# Side-chain changes in a minibinder against an RNase III domain-containing protein

The target is an RNase III domain-containing protein from Herpotrichiellaceae.

Target sequence: MAQIQFDLTRAEEITRYQFRDRGLLYEALQSATRDRDELTGEIHESDGNRRLAKLGFAVLELAVVDEWFRRGMSHRELDLLRKKFLAKDYLSDAAQQKALHTCLSMSQRQENIAAPPMTMKLVLSAVMGAVWLDADLNLSEGLNNVKWVMQTFGSVYLYCS

Starting binder sequence: HETRPEALERAPELAEEYYLASRRALRQFEAAGGDPALAPRFARRRRELLELTDGLERYVRTSPALRDEDVDFFVAQIDNIRRVLDGML

Computed backbone of the complex, before any changes:
């Protein structure tokens, strides 16, 4: 429990977002698992953050397209924005540069191993989904919060560039 | 005199600065474990950070360079900072 609270606190510092429902953030930090039941030998699987990550990636795309639209930018500029800000490698690199991988729940032997790029893309996307849901259907607040977190990770002014 | 690009560069920097300062204060408050000798110090620090945050809100709401949607964006981040400071109650 103390490690979980420490990881959540670190993630709130890294994302620059204070959650109302920290359970959403906890879910966003969970990797998919595949565990064998010790008594029956059966395989148990959990999606971890993957459902939340699908939501979060859709919201990320909405944020990029919304900014593009509001700025009156060209279709060519939209292609460039999408190619840059929604790319797996970009999202993974951004998450790792801010040390978001240090907030993941990992086995003791894996604590010193850098997280795989797909894992980091899923985590960052799931965090965006959690931020969106944390606004509790206040859609404009939720989108603004996602844009804020994107700006923190992207180092690009969505309103300016 | 301030342009919109200048305001959109300045306001996020202040919002980030005040958020991180508030997180540091909250960590120190939590580490103190409710020590009554330190309570006045934390109350003073919380008040200082709220005053800075209120000033940022005033700046954002009165800037002629910012549009209504810019104001809405930064008000959300101002509320974000206040949520951190609410943890020091």
């Amino acid at each position: 429990m103390a490690q979980i609270q420490f990881d959540l606190t670190r993630a709130e510092e890294i994302t620059r977002y204070q959650f109302r429902d920290r359970g959403l953030l906890y879910e966003a930090l969970q990797s998919a698992t595949r565990d064998r039941d010790e008594l029956t030998g059966e395989i148990h699987e959990s999606d971890g953050n993957r459902r939340l990550a699908k939501l979060g990636f859709a919201v990320l795309e909405l944020a990029v397209v919304d900014e593009w639209f509001r700025r009156g930018m060209s279709h060519r500029e939209l292609d460039l924005l999408r190619k840059k800000f929604l790319a797996k490698d970009y999202l993974s690199d951004a998450a790792q540069q801010k040390a978001l991988h240090t907030c993941l729940s990992m086995s003791q032997r894996q604590e010193n191993i850098a997280a795989p790029p797909m894992t980091m893309k899923l985590v960052l996307s799931a965090v965006m989904g959690a931020v969106w849901l944390d606004a509790d259907l206040n859609l404009s607040e939720g989108l603004n919060n996602v844009k804020w977190v994107m700006q923190t990770f992207g180092s690009v002014y969505l309103y300016c560039s | 005199h301030e342009t919109r690009p200048e305001a959109l560069e300045r306001a996020p920097e202040l919002a980030e600065e005040y958020y991180l300062a508030s997180r540091r204060a909250l960590r120190q408050f939590e580490a103190a474990g409710g020590d009554p000798a330190l309570a006045p110090r934390f109350a003073r620090r919380r008040r200082e950070l709220l005053e800075l945050t209120d000033g940022l809100e005033r700046y954002v709401r009165t800037s002629p360079a910012l549009r209504d949607e810019d104001v809405d964006f930064f008000v959300a981040q101002i509320d974000n900072i206040r949520r951190v400071l609410d943890g020091m109650l």

All structures and effects described here come from computation, not from experiment.

## 1. Asp72 to Ala

Q: What happens on changing aspartate 72 to alanine in the binder's third helix?

A: The variant ranks about the same, so the parent sequence stays. Aspartate and alanine both only graze target Asn144, suggesting that the carboxylate contributes little here.

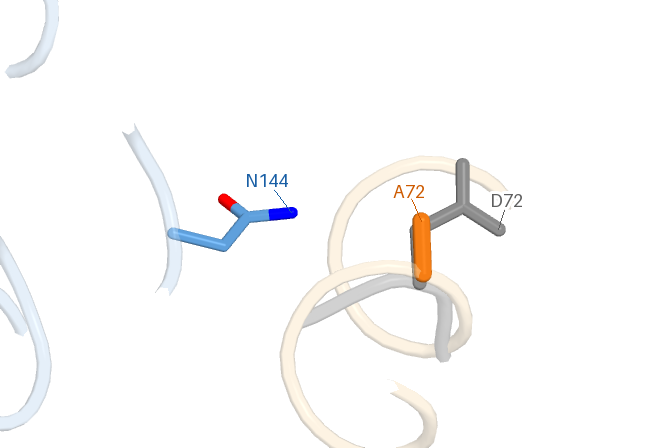
Aspartate 72 to alanine beside target Asn144, with the old side chain gray, the new one orange and the target residue blue. These views use one predicted model apiece and draw its polar contacts as dashes; the discussion ignores those that don't recur across predictions.

## 2. Glu16 to Leu

Q: What is the effect of changing glutamate 16 to leucine in the first helix?

A: The predicted effect is strongly negative, and the change is dropped. Binder Glu16 forms a salt bridge with target Arg16 and lies against both Arg16 and Trp148. With leucine, the binder cannot be placed reliably. Losing the charge pair is a likely cause.

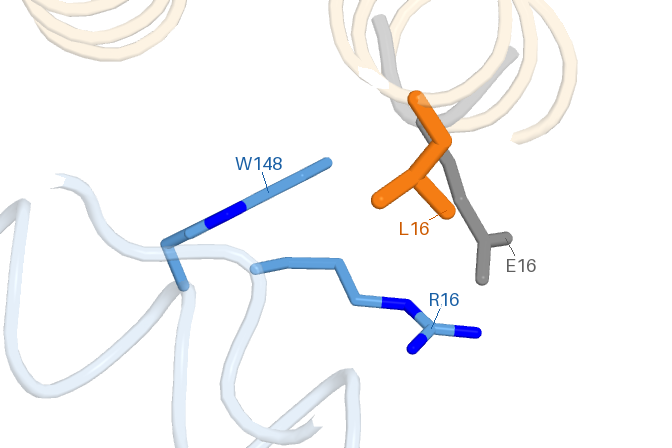
Glutamate 16 to leucine, overlaid on the parent's pose, with target Arg16 and Trp148.

## 3. Phe73 to Leu

Q: How does changing phenylalanine 73 to leucine in the third helix affect the design?

A: It ranks worse, so Phe73 stays. The ring rests against target Asn144, Lys147, Trp148 and Tyr159, and leucine keeps all of these except Tyr159. Its backbone gains a hydrogen bond to Trp148, and binder Phe74 now meets that tryptophan too, but these additions apparently cannot replace the ring's broader surface.

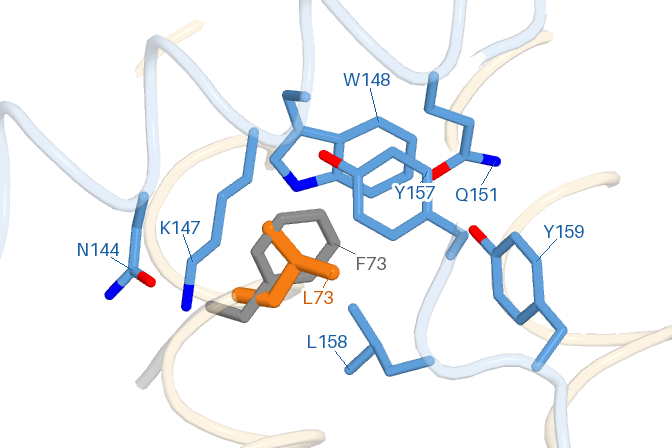
Phenylalanine 73 to leucine among target residues including Asn144, Lys147, Trp148 and Tyr159.

## 4. Leu8 to Ile

Q: What follows from changing leucine 8 to isoleucine in the first helix?

A: The variant is a poorer predicted binder and is set aside. Both side chains lie against target Tyr159, so the contacts do not explain the difference. Isoleucine branches closer to the backbone, which may suit the helix or the tyrosine's surface less well.

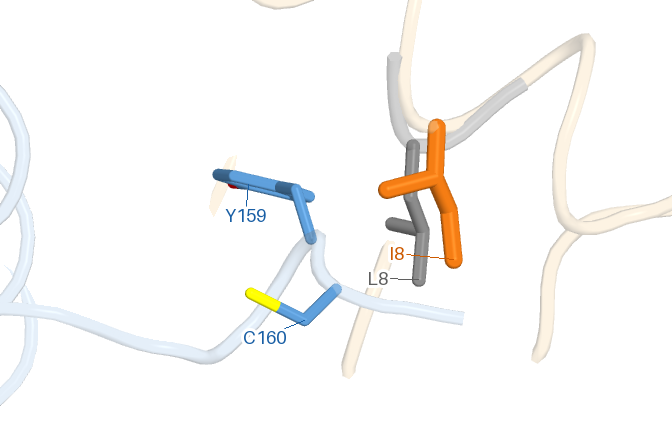
Leucine 8 to isoleucine, with target Tyr159 and Cys160.

## 5. Leu8 to Gln

Q: At the same position, what about leucine 8 to glutamine?

A: This ranks far worse, and Leu8 remains. Leucine offers target Tyr159 a nonpolar surface, whereas the glutamine variant yields no dependable model of the complex. Taken with the isoleucine result, this suggests that both hydrophobicity and shape matter here.

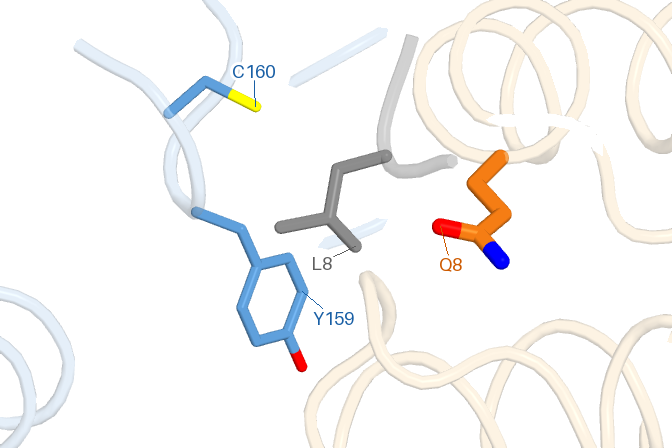
Leucine 8 to glutamine, overlaid on the parent's pose, with target Tyr159 and Cys160.

## 6. Arg27 to Lys

Q: How does the design fare on changing arginine 27 to lysine in the first helix?

A: The predicted effect is neutral, and the parent sequence is unchanged. Arginine makes a salt bridge with target Glu13, while lysine hardly reaches it. The bridge may be worth little, as is common for charge pairs that compete with water.

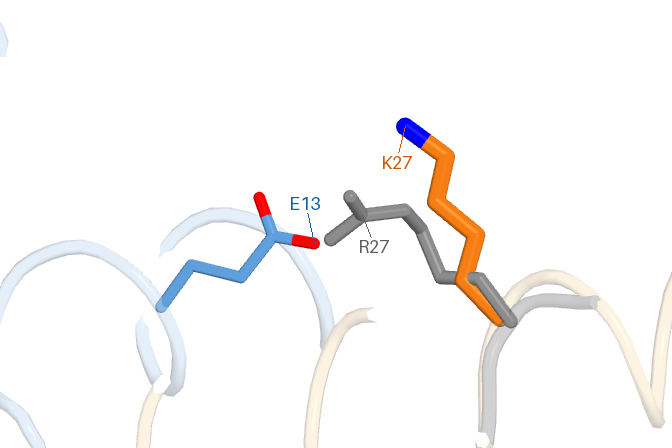
Arginine 27 to lysine, with target Glu13.

## 7. Arg4 to Met

Q: What does changing arginine 4 to methionine, early in the first helix, do?

A: The variant ranks about level with the parent sequence and is not adopted. Arginine only brushes target Tyr159, and methionine has no consistent partner on the target. The position appears peripheral to the interface.

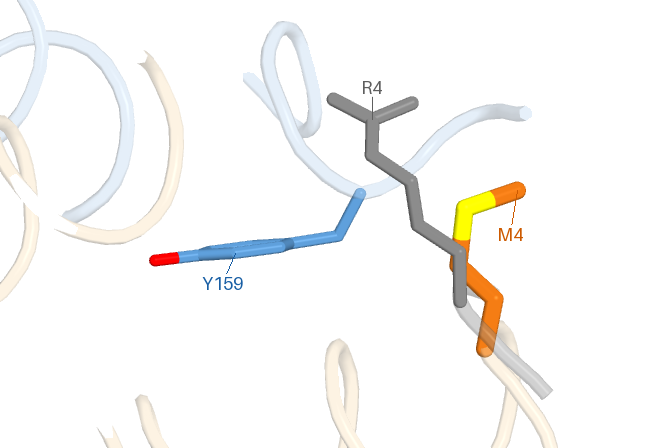
Arginine 4 to methionine, with target Tyr159.

## 8. Gln77 to Leu

Q: What happens on changing glutamine 77 to leucine in the third helix?

A: The variant is a much poorer predicted binder, so Gln77 stays. Glutamine sits against target Trp148, but with leucine no trustworthy arrangement of the two proteins emerges. That contact alone does not explain the loss, since leucine can also pack against aromatic rings. The flat, polar amide may simply fit better.

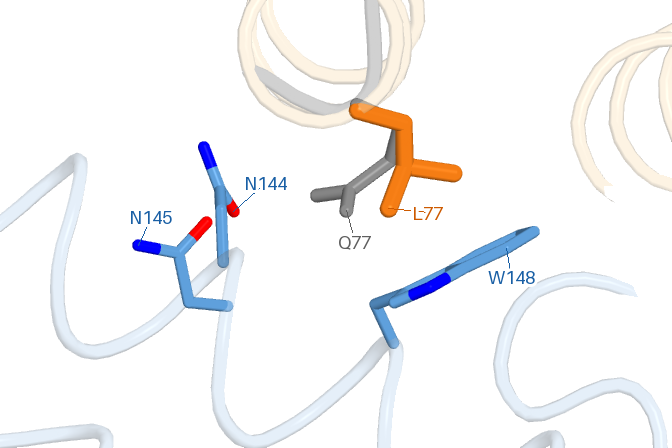
Glutamine 77 to leucine, overlaid on the parent's pose, with target Asn144, Asn145 and Trp148.

## 9. Arg27 to Val

Q: What is the effect of changing arginine 27 to valine in the first helix?

A: The variant ranks better and becomes the parent sequence. The salt bridge to target Glu13 disappears, and valine makes only a glancing contact with target Thr9. This agrees with the lysine result that the bridge is dispensable, but the contacts do not account for the gain. Perhaps a compact side chain is easier to accommodate than a long, charged one.

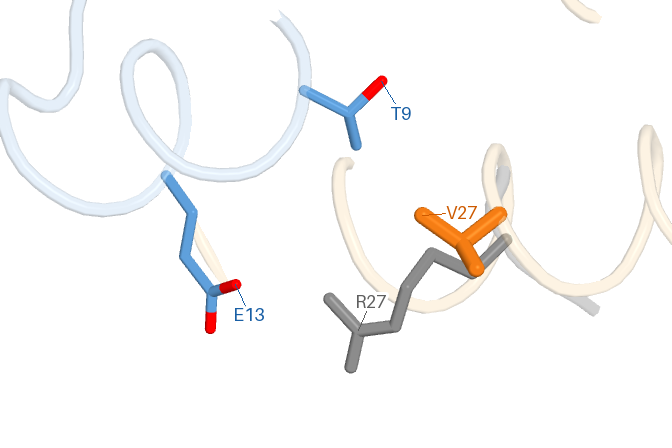
Arginine 27 to valine, with target Thr9 and Glu13.

## 10. Val84 to Gln

Q: How does changing valine 84 to glutamine in the third helix affect the design?

A: It ranks far worse, and the change is discarded. Binder Val84 rests against target Gln18, while the variant's position on the target is uncertain. A short nonpolar side chain may fit a space that longer, polar glutamine does not.

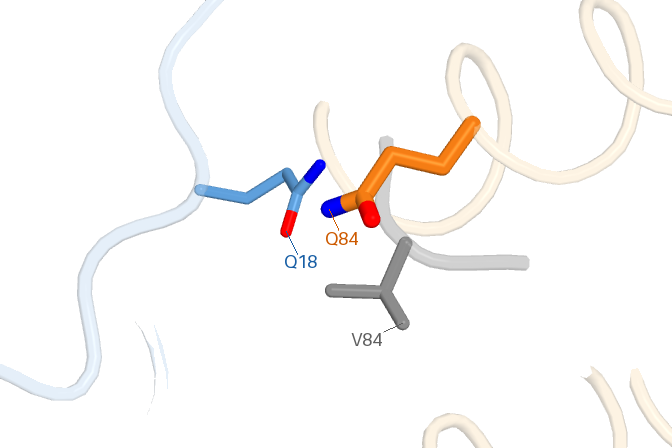
Valine 84 to glutamine, overlaid on the parent's pose, with target Gln18.

## 11. Val27 to Pro

Q: What follows from changing valine 27 to proline in the first helix?

A: The predicted effect is strongly negative, so Val27 is retained. Valine lightly touches target Thr9; proline makes no lasting contact, and the binder adopts a different pose. So light a contact is unlikely to explain this. More probably, proline disturbs the helix because it lacks a backbone amide hydrogen.

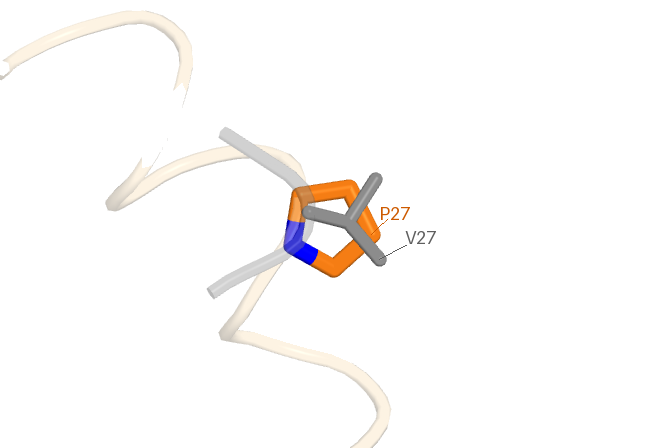
Valine 27 to proline, with the parent binder overlaid on the new pose and no target residue near enough to draw.

## 12. Tyr19 to Ile

Q: What does changing tyrosine 19 to isoleucine in the first helix do?

A: It gives a much poorer predicted binder, which is not kept. Binder Tyr19 hydrogen-bonds to the backbone of target Glu12, Tyr17 and Gln18 while leaning on Arg16 and Tyr17. The variant has no reliable docked position, plausibly because isoleucine supplies neither the ring nor the hydroxyl.

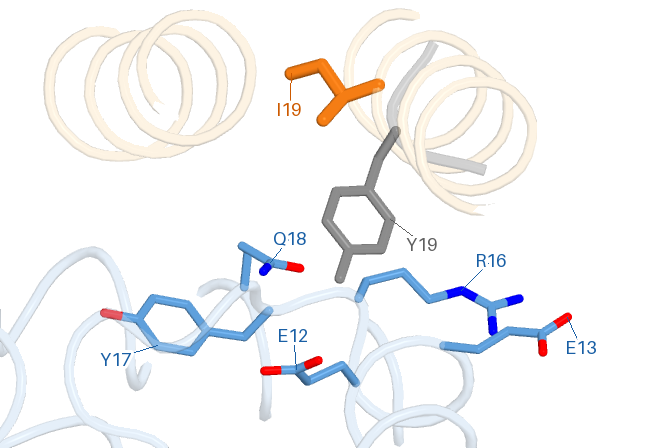
Tyrosine 19 to isoleucine, overlaid on the parent's pose, with target Glu12, Glu13, Arg16, Tyr17 and Gln18.

## 13. Asp70 to Leu

Q: How does the design fare on changing aspartate 70 to leucine in the third helix?

A: It ranks far worse, so Asp70 stays. In the parent sequence, aspartate hydrogen-bonds to target Tyr157, whereas leucine finds no stable partner. Binder Glu16 gains packing against target Arg16, without rescuing the variant. The lost hydrogen bond probably matters, since a leucine side chain cannot accept one.

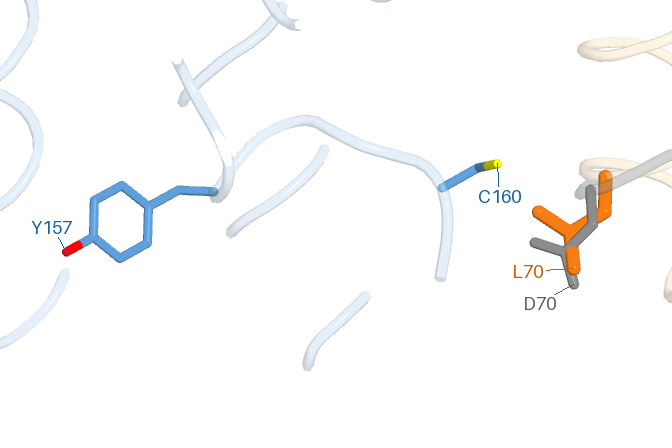
Aspartate 70 to leucine, with target Tyr157 and Cys160.

## 14. Phe73 to Arg

Q: What happens on changing phenylalanine 73 to arginine in the third helix?

A: The predicted effect is large and negative, and the parent sequence stands. Binder Phe73 now nestles among target Asn144, Lys147, Trp148 and Tyr157, while the arginine variant cannot be modelled on the target with confidence. A positive charge near Lys147 may be unfavorable. Since leucine also falls short, the site seems to prefer an aromatic ring.

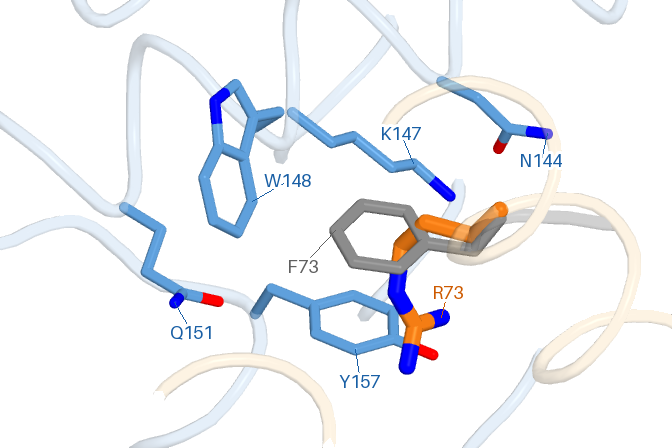
Phenylalanine 73 to arginine, overlaid on the parent's pose, with target Asn144, Lys147, Trp148, Gln151 and Tyr157.

## 15. Tyr19 to Trp

Q: What is the effect of changing tyrosine 19 to tryptophan in the first helix?

A: The variant ranks far worse and is dropped. The binder shifts, and tryptophan lies against target Ala115 and Pro116 without tyrosine's hydrogen bonds to the target backbone. Binder Glu16 and Leu20 lose their packing with target Trp148 and Arg16 respectively, and binder Arg23 loses its salt bridge to target Glu12. Together with isoleucine, this suggests that the site needs tyrosine's particular size and hydroxyl.

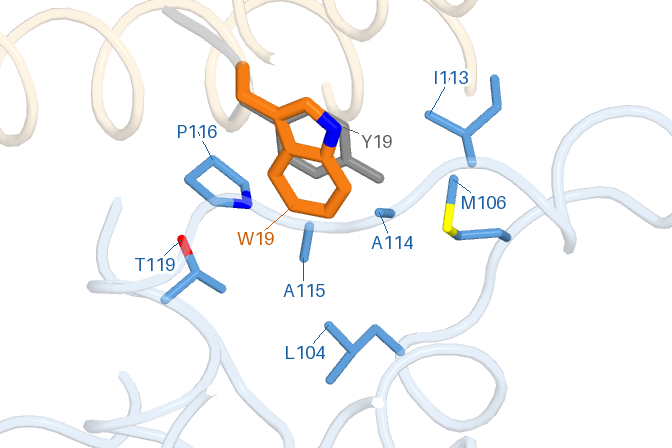
Tyrosine 19 to tryptophan, with the parent binder overlaid on the new pose and target residues including Ala115 and Pro116.

## 16. Asp79 to Lys

Q: What follows from changing aspartate 79 to lysine in the third helix?

A: The variant is a better predicted binder and becomes the parent sequence. Aspartate has no persistent target contact, whereas lysine forms a salt bridge with target Glu141. Binder Tyr19 also gains packing against target Gln18. Lysine's longer reach and opposite charge probably let it use an acidic partner that aspartate cannot.

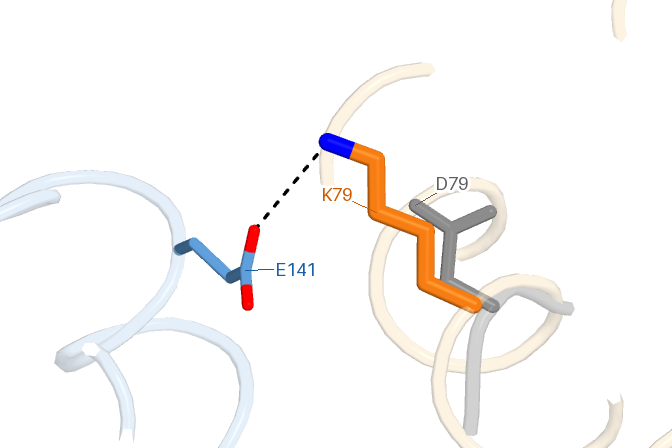
Aspartate 79 to lysine, with target Glu141.

## 17. Pro12 to Ala

Q: How does changing proline 12 to alanine in the first helix affect the design?

A: The predicted effect is positive, and the change is kept. Proline presses against target Leu158, while alanine only skims target Trp148 and Gln151. These contacts do not explain the improvement. Alanine favors helices and may allow a more regular backbone here.

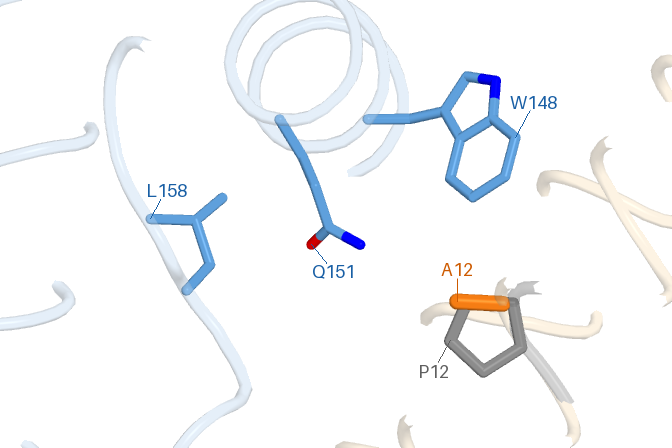
Proline 12 to alanine, with target Trp148, Gln151 and Leu158.

## The resulting design

The best design combines arginine 27 to valine, aspartate 79 to lysine and proline 12 to alanine. It ranks far better than the starting binder, and its interface is predicted with confidence.

Final binder sequence: HETRPEALERAAELAEEYYLASRRALVQFEAAGGDPALAPRFARRRRELLELTDGLERYVRTSPALRDEDVDFFVAQIKNIRRVLDGML

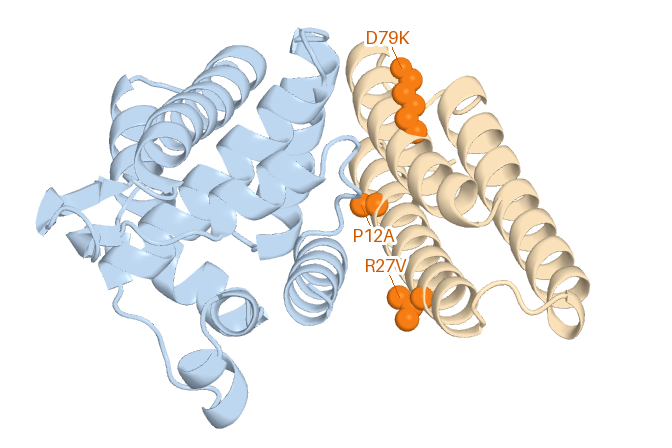
The whole final complex, with the target pale blue, the binder pale orange and the side chains that differ from the start as orange spheres.

## What this target wants from a binder

The predictions favor a binder that engages two target patches. Along target Glu12 to Gln18, they favor tyrosine at binder position 19 for hydrogen bonds to the backbone, glutamate at 16 to pair with target Arg16, and compact valine at 84. Binder Leu20, Arg23, Asn80 and Arg83 also contact this patch, although no variant tests them.

Around target Trp148, Tyr157 and Tyr159, the preferred binder residues are aromatic Phe73, nonpolar Leu8, and polar Gln77 and Asp70. The predictions also favor lysine at 79 facing target Glu141, valine at 27 and alanine at 12. Binder positions 4 and 72 tolerate the changes tried.

The predictions disfavor proline at binder positions 12 and 27, isoleucine or tryptophan at 19, leucine or arginine at 73, isoleucine at 8, and glutamine at 8 or 84. They also argue against adding hydrophobicity indiscriminately: leucine in place of binder Glu16, Asp70 or Gln77 ranks far worse in each case.